Q: The target is a diguanylate cyclase from Campylobacterales: MTKDEIFEILKTALVELFEIDESKITMDAKIYEDLDIDSIDAIDLVDYVKKNTGHRLMPEDFKSIKTLGDIVEVVAKKFEN

The starting antibody Fv is: VH: EVQLQQSGVELVRAGSSVKMSCKASGYSRTKYVINWVKQRPGQGLEWIGYNKPDNGAAAYNEKFKGKTTLTVDKSSSTAYMQLRSLTSEDSAVYFCARGRYKSSRSPFDYWGQGTTLTVSS VL: DIQMTQIPSSLSASLGDRVSISCRASQDTDYYVNWYQQKPDGTIKLLIYFGLLLHSGVPSRFSGSGSGTDYSLTISNLEQEDIATYFCQQKGSDIFTFGGGTKLEIK

Folding the sequences together gives this model.
Amino acid sequence: MTKDEIFEILKTALVELFEIDESKITMDAKIYEDLDIDSIDAIDLVDYVKKNTGHRLMPEDFKSIKTLGDIVEVVAKKFEN
Amino acid sequence: EVQLQQSGVELVRAGSSVKMSCKASGYSRTKYVINWVKQRPGQGLEWIGYNKPDNGAAAYNEKFKGKTTLTVDKSSSTAYMQLRSLTSEDSAVYFCARGRYKSSRSPFDYWGQGTTLTVSS
Amino acid sequence: DIQMTQIPSSLSASLGDRVSISCRASQDTDYYVNWYQQKPDGTIKLLIYFGLLLHSGVPSRFSGSGSGTDYSLTISNLEQEDIATYFCQQKGSDIFTFGGGTKLEIK
Repeated sequence: MTKDEIFEILKTALVELFEIDESKITMDAKIYEDLDIDSIDAIDLVDYVKKNTGHRLMPEDFKSIKTLGDIVEVVAKKFEN
Repeated sequence: EVQLQQSGVELVRAGSSVKMSCKASGYSRTKYVINWVKQRPGQGLEWIGYNKPDNGAAAYNEKFKGKTTLTVDKSSSTAYMQLRSLTSEDSAVYFCARGRYKSSRSPFDYWGQGTTLTVSS
Repeated sequence: DIQMTQIPSSLSASLGDRVSISCRASQDTDYYVNWYQQKPDGTIKLLIYFGLLLHSGVPSRFSGSGSGTDYSLTISNLEQEDIATYFCQQKGSDIFTFGGGTKLEIK
């Protein structure tokens, strides 16, 4: 699964779960500052990604993520193994 | 600031009913639900249920389904729990707590102060 | 339904100590374990969620660890305000379940 495909799944999740304006959803968008979701909301986001890709962020990964692109990178690396 | 304000202490006789409240403020309610939790003295916590935001219907822990009635008043942002046919086993502290709607795993991130119910014979 | 077993049921320690509380689930919870603190006045707050993540405003001396069925809450450098009962929690398919609690006292 490509990074672009993973990003489209994230975009769909943000619109469907949190009603985020699609225009705000970019690879460099800051998850908490730009998208008005909190870190507990992020659990529901990563569960959505797991259901659609088979992979999700582990709790340890939350320490390093700032942007949607960071989530895409973490998930994409799980497909490389 | 997220706040869940619960109604005051209740002292009631066995066999009667009681209705307690939990008023929510400080957040948008569309993705959240109010859960109810029972704690008997010196014991752990038991989840009771919540009301679905779409139709107001309650989802219950089966253990409490015949004992409790959960309702919500959207205009006042207040959740209610009614307990009926009270016995000494119903004497407990009852908490409301904010959870996320349809979240499979998310925690209860804010809690009310609790309502103490004492059932006398 | 998933059972949560908390050990120990009570614990006495000194200021400045490091303590750990264990929570064992009857099934793999895949990190979906939460921890709560109940102060002596009865108030409850969230400490740890998703097994390891600190809730906003919680001091860094609290930490979560574990995987699979076994999870721990660790408190380093105990302070007087840490006198409380601690509960783990998870959700199965339909209901939330809590561990039996661990009452922490400072001697």

A: All structures and binding changes here are a computational model's predictions, not measurements.

Q: Numbering each chain sequentially, with target residues unprefixed, round one is H:Lys31→Tyr/L:Asp30→Gly. What happens?

A: H:Lys31 in CDR-H1 forms a salt bridge with Asp41, while L:Asp30 in CDR-L1 pairs with Lys50 and Arg56. Predicted affinity falls. The tyrosine meets Phe18 and hydrogen-bonds to Asp41, and the glycine keeps a backbone hydrogen bond to Arg56. Losing the charge pairs probably hurts, though neither substitution is isolated.

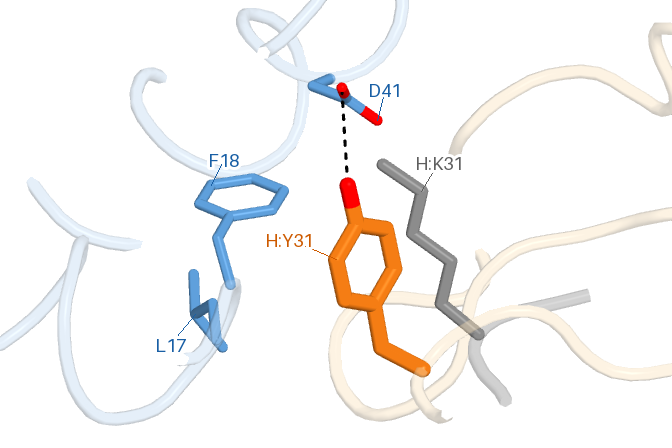
H:Lys31→Tyr near Leu17, Phe18 and Asp41, with the old side chain gray, the new one orange and target residues blue. In every panel, a dashed line is a polar contact in that particular model; the description keeps to bonds found in a majority of the models.

Q: What about L:Tyr32→Asp/L:Tyr49→Leu?

A: L:Tyr32 in CDR-L1 rests on Ile43 and hydrogen-bonds to Asp47. The framework residue L:Tyr49 covers Ser39, Ile40 and Ile43 and hydrogen-bonds to Ser39. Predicted binding is far weaker. The aspartate makes no stable contact, and the leucine reaches only Ile43. Removing both rings likely uncovers this hydrophobic patch, and Asp47 may repel the new acid.

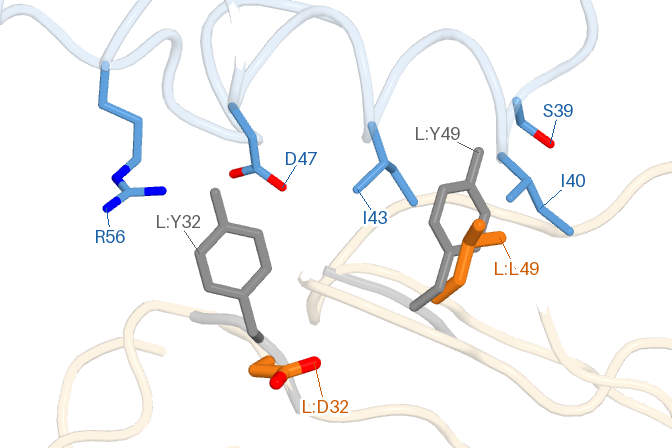
L:Tyr32→Asp/L:Tyr49→Leu with Ser39, Ile40, Ile43 and Asp47.

Q: And H:Ser106→Trp, in CDR-H3?

A: The serine only grazes Ile40, Ile43 and Asp44. By the model, the variant is less likely to bind. Tryptophan lies against Ile40 and Asp41, and contacts appear elsewhere too, so the contacts do not explain the decline.

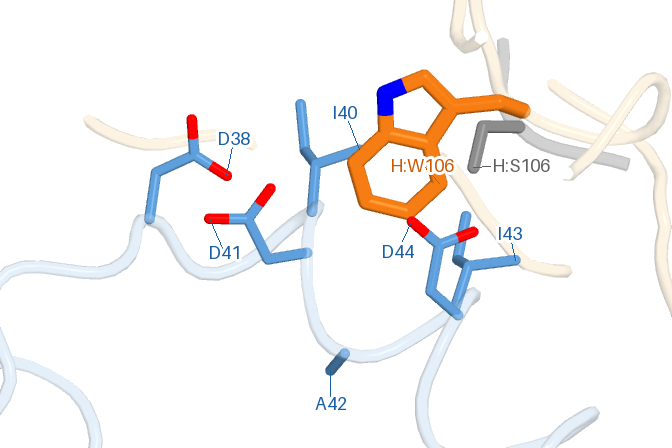
H:Ser106→Trp beside Ile40, Asp41, Ile43 and Asp44.

Q: How does L:Tyr32→His/L:Tyr49→Met fare?

A: Both tyrosines touch Ile43, and they hydrogen-bond to Asp47 and Ser39 respectively. Predicted affinity is about the same, and the parent sequence, the best so far, stays. Histidine preserves the bond to Asp47, while methionine covers Ser39, Ile40 and Ile43 without a hydrogen bond. Together, a polar ring and a flexible hydrophobic chain seem to be adequate stand-ins.

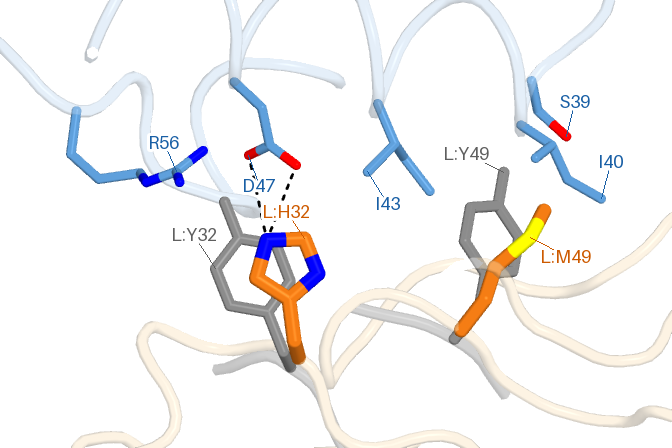
L:Tyr32→His/L:Tyr49→Met with Ser39, Ile40, Ile43 and Asp47.

Q: What does H:Arg105→Glu/L:Phe50→Leu do?

A: H:Arg105 in CDR-H3 brushes Asp47, and L:Phe50 in CDR-L2 sits among Ile43, Arg56, Pro59 and Phe62. The pair weakens predicted binding. Each new side chain touches just Ile43. Leucine may be too small to span the ring's patch, and glutamate adds negative charge near an acidic surface, so either could be responsible.

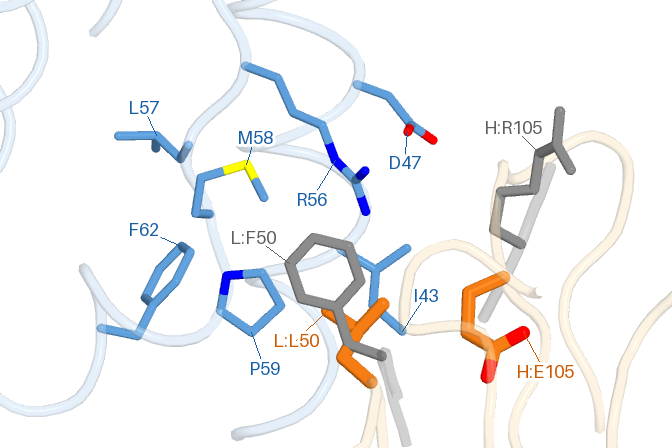
H:Arg105→Glu/L:Phe50→Leu among Ile43, Asp47, Arg56, Pro59 and Phe62.

Q: What about L:Tyr49→Leu alone?

A: The tyrosine lies over Ser39, Ile40 and Ile43, hydrogen-bonded to Ser39. Predicted affinity falls. Leucine touches all three but loses the bond. Methionine also lacks that bond and is tolerated alongside L:His32, so leucine's shorter, branched shape may be the problem.

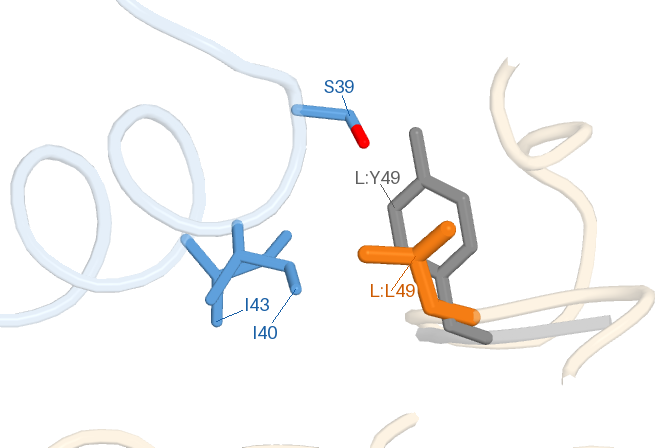
L:Tyr49→Leu against Ser39, Ile40 and Ile43.

Q: And L:Tyr32→Glu?

A: The original ring contacts Ile43 and Asp47, hydrogen-bonding to the latter. The model rates this design less likely to bind. Glutamate finds no lasting partner, plausibly because Asp47 repels it. H:Ser104 and H:Arg105 engage Asp47 instead, apparently without making up the loss.

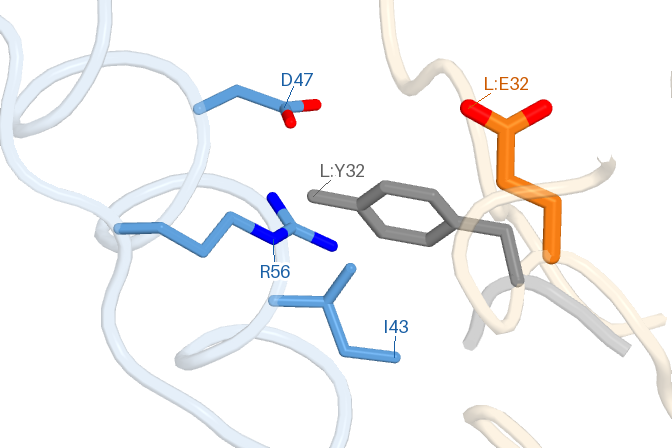
L:Tyr32→Glu near Ile43, Asp47 and Arg56.

Q: What comes of L:Tyr49→Asn?

A: This again replaces the ring over Ser39, Ile40 and Ile43. Predicted affinity falls sharply. Asparagine bonds to the Ser39 backbone and touches Ile43, but leaves Ile40, and H:Arg100 loses Asp38 and Ile40. A small polar group seems a poor replacement for hydrophobic bulk, even with a hydrogen bond.

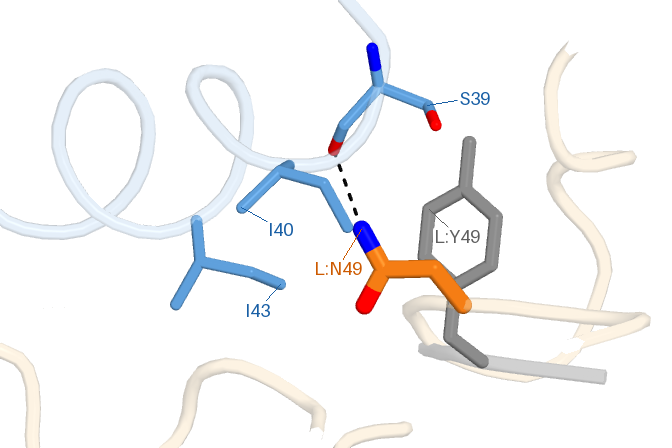
L:Tyr49→Asn against Ser39, Ile40 and Ile43.

Q: The next round is H:Ser104→His/L:Tyr32→Leu. How does it compare?

A: H:Ser104 in CDR-H3 scarcely reaches Asp47, whereas L:Tyr32 bonds to it and leans on Ile43. Predicted binding is weaker than for the parent sequence. Neither new residue holds a contact. Leucine cannot supply the bond to Asp47, which fits the other results at L:Tyr32, although the heavy-chain substitution may contribute.

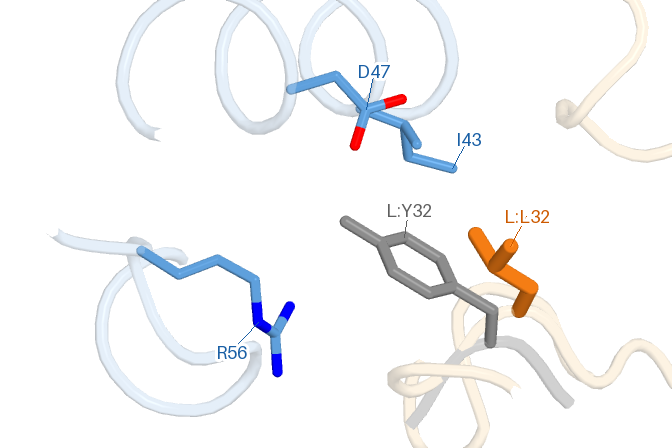
L:Tyr32→Leu near Ile43, Asp47 and Arg56.

Q: What about H:Lys102→Tyr/L:Thr29→Ile?

A: Neither H:Lys102 in CDR-H3 nor L:Thr29 in CDR-L1 has a stable target contact. Predicted affinity rises, and both substitutions enter the parent sequence. The tyrosine settles against Leu17, Asp44 and Tyr48, while the isoleucine stays unengaged and H:Ser103 loses its bond to Asp44. New aromatic packing is a plausible reason, but the two effects cannot be separated.

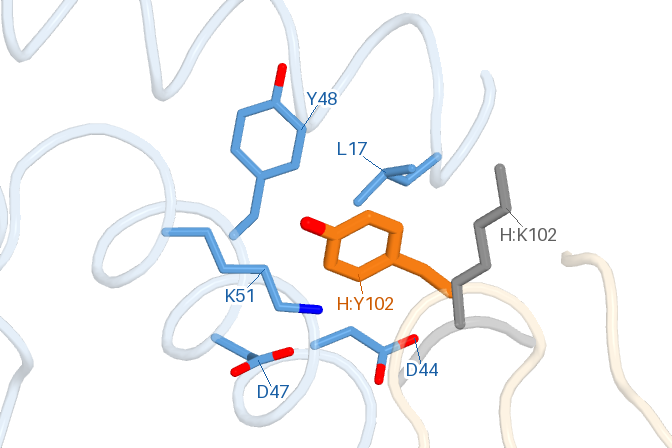
H:Lys102→Tyr near Leu17, Asp44 and Tyr48, with the old binder overlaid on the new pose.

Q: How does H:Arg100→Gly/H:Ser103→Gly fare?

A: In the current CDR-H3, H:Arg100 forms salt bridges with Asp38 and Asp41 and touches Ile40 and Asp44. H:Ser103 touches Asp44 and hydrogen-bonds to Asp47. The variant is more likely to bind, by the model, and becomes the parent sequence. The glycines make only glancing contact, but in CDR-H1, H:Thr30 now bonds to Glu19, and H:Tyr32 bonds to Asp38 and covers Ile40. Some contacts go, including the bond from L:Tyr49 to Ser39. A trimmer, more flexible CDR-H3 may let the neighboring loop close in.

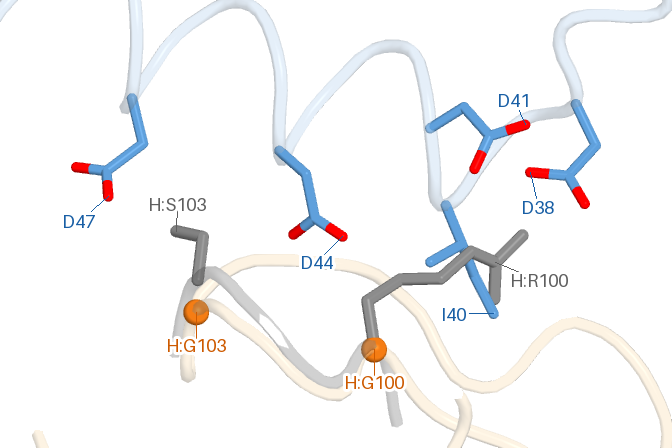
H:Arg100→Gly/H:Ser103→Gly with Asp38, Ile40, Asp41, Asp44 and Asp47.

Q: And H:Thr30→Asp/L:Leu53→Ala?

A: H:Thr30 has that hydrogen bond to Glu19, and L:Leu53 in CDR-L2 rests on Pro59 and Phe62. Predicted binding weakens. The aspartate puts a negative charge beside Glu19, and the alanine retains only Phe62. Repulsion and reduced hydrophobic contact could both matter.

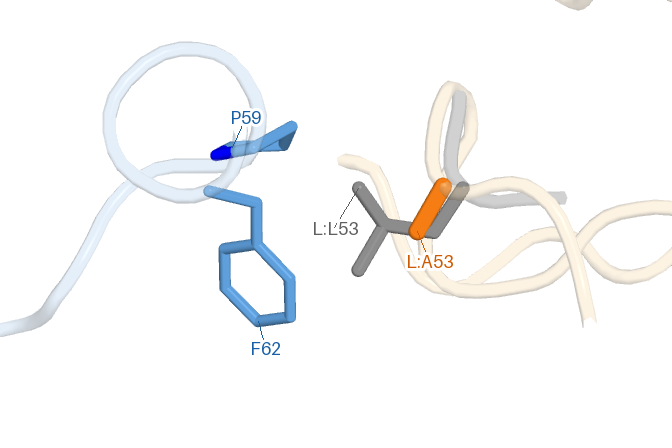
L:Leu53→Ala beside Pro59 and Phe62.

Q: What does H:Arg105→Gly do?

A: The arginine only skims Ile43 and Asp47. Predicted binding is stronger, so the substitution is carried forward. Glycine makes equally little contact, but its neighbors shift: H:Tyr102 bonds to the Leu17 backbone and touches Asp44, while H:Ser104 takes over Ile43 from H:Ser106 and H:Pro107. The benefit probably comes from letting the loop reseat.

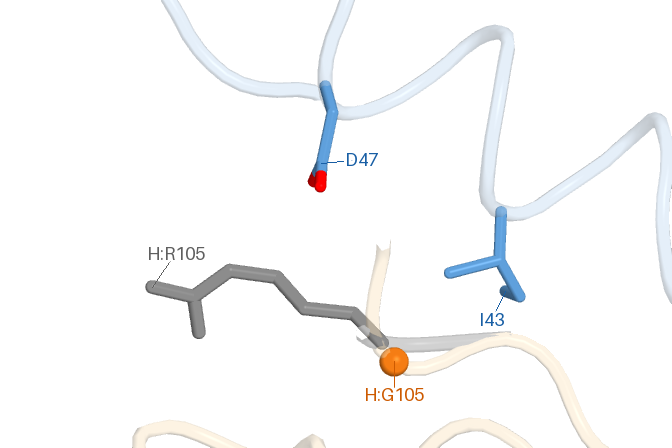
H:Arg105→Gly near Ile43 and Asp47.

Q: What happens with H:Tyr102→Val/H:Pro107→Tyr?

A: H:Tyr102 holds Leu17 and Asp44, and H:Pro107, further along CDR-H3, lies on Ser39 and Ile40. By the model, this design is far less likely to bind. Valine touches Leu17, Asp44, Asp47, Tyr48 and Lys51, and the new tyrosine meets Ile43 and bonds to the Ile40 backbone. However, H:Tyr32 loses Asp38 and Ile40. Either substitution might distort the loop's fit, so added contacts need not mean a better interface.

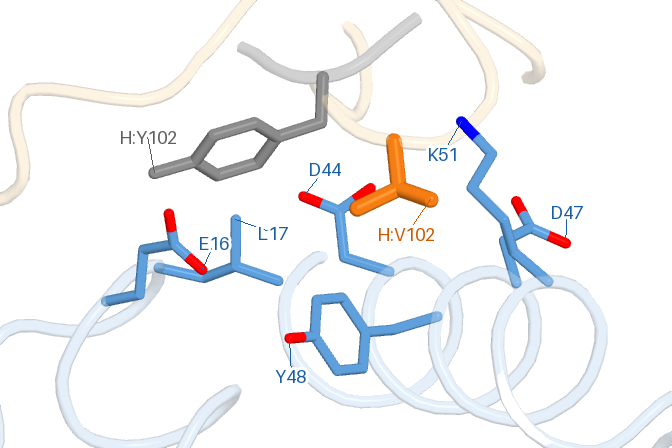
H:Tyr102→Val among Leu17, Asp44, Asp47, Tyr48 and Lys51.

Q: How about H:Tyr32→Leu/L:Leu52→Ile?

A: H:Tyr32 bonds to Asp38 and covers Ile40, while L:Leu52 in CDR-L2 touches Pro59. Predicted affinity falls. The new leucine keeps Ile40 but cannot bond to Asp38, and the isoleucine reaches Pro59, Glu60 and Lys63. H:Tyr102 and H:Ser104 also lose hydrogen bonds. These lost polar contacts may explain the result, with neither substitution singled out.

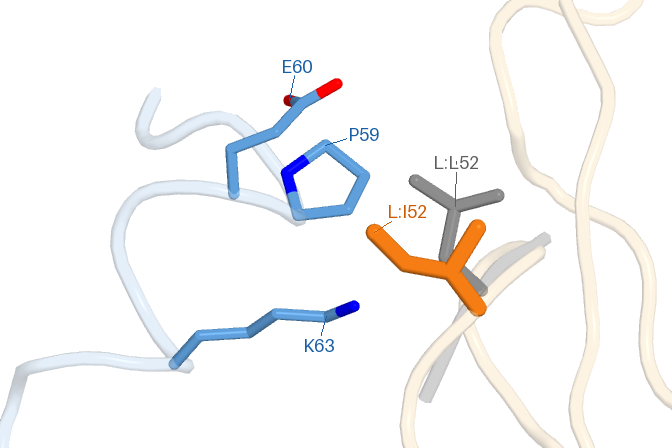
L:Leu52→Ile beside Pro59, Glu60 and Lys63.

Q: And H:Gly99→Asn/L:Leu52→Trp?

A: H:Gly99 in CDR-H3 lightly contacts Ile40, and L:Leu52 sits on Pro59. Predicted binding is much weaker. Asparagine still hardly reaches Ile40, and tryptophan covers Pro59 and Glu60. Meanwhile, H:Tyr102 and H:Ser106 lose their bonds to the backbones of Leu17 and Ile40. Extra bulk at either site may unseat CDR-H3.

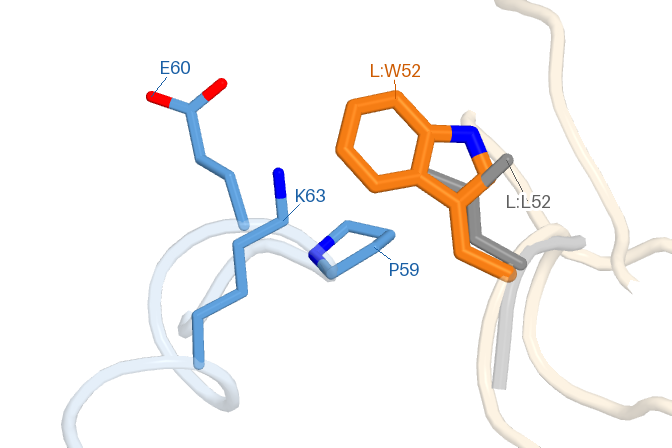
L:Leu52→Trp beside Pro59, Glu60 and Lys63.

Q: Which design is best overall?

A: The one carrying H:Arg100→Gly/H:Lys102→Tyr/H:Ser103→Gly/H:Arg105→Gly/L:Thr29→Ile. Its predicted binding is far stronger than the starting design's, and the model is confident in its interface.

Its sequence is: VH: EVQLQQSGVELVRAGSSVKMSCKASGYSRTKYVINWVKQRPGQGLEWIGYNKPDNGAAAYNEKFKGKTTLTVDKSSSTAYMQLRSLTSEDSAVYFCARGGYYGSGSPFDYWGQGTTLTVSS VL: DIQMTQIPSSLSASLGDRVSISCRASQDIDYYVNWYQQKPDGTIKLLIYFGLLLHSGVPSRFSGSGSGTDYSLTISNLEQEDIATYFCQQKGSDIFTFGGGTKLEIK

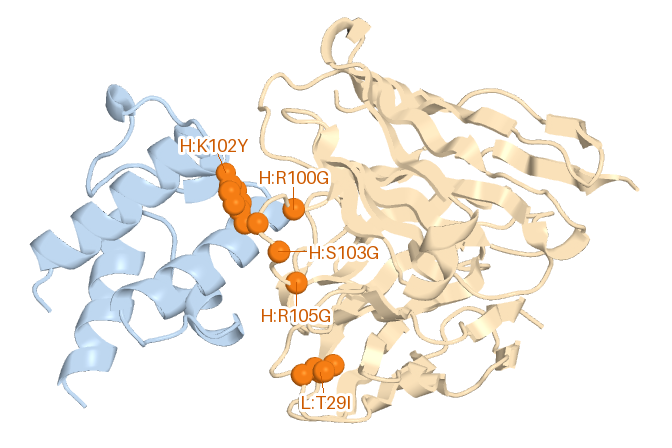
The final complex, with the target pale blue, the binder pale orange and side chains that differ from the start as orange spheres.

Q: What does this target want from a binder?

A: The predictions favor hydrophobic cover over Ile40, Ile43, Pro59 and Phe62, with hydrogen-bond donors facing the surrounding acids. On the light chain, that means L:Tyr49 and L:Phe50 over Ile43, L:Tyr31, L:Leu52 and L:Leu53 around Pro59, and L:Tyr32 as a donor to Asp47. The pair L:His32 and L:Met49 serves about as well as the tyrosines.

On the heavy chain, they favor H:Thr30 facing Glu19, H:Tyr32 facing Asp38 and H:Pro107 on Ile40. They also favor a glycine-rich CDR-H3, which appears to let H:Tyr102 reach Leu17 while H:Ser104 and H:Ser106 bond to Asp44. Salt bridges join H:Arg29 to Asp41, H:Arg98 to Asp38 and L:Asp30 to Arg56, yet this acidic surface does not reward every arginine.

The predictions argue against placing acids beside Asp47 or Glu19, replacing the light chain's rings over Ile43 with leucine or small polar residues, and adding bulk at H:Ser106. Bulk at H:Gly99, H:Pro107 or L:Leu52 also looks risky, though that evidence, like the evidence at Glu19 and L:Phe50, comes only from paired substitutions.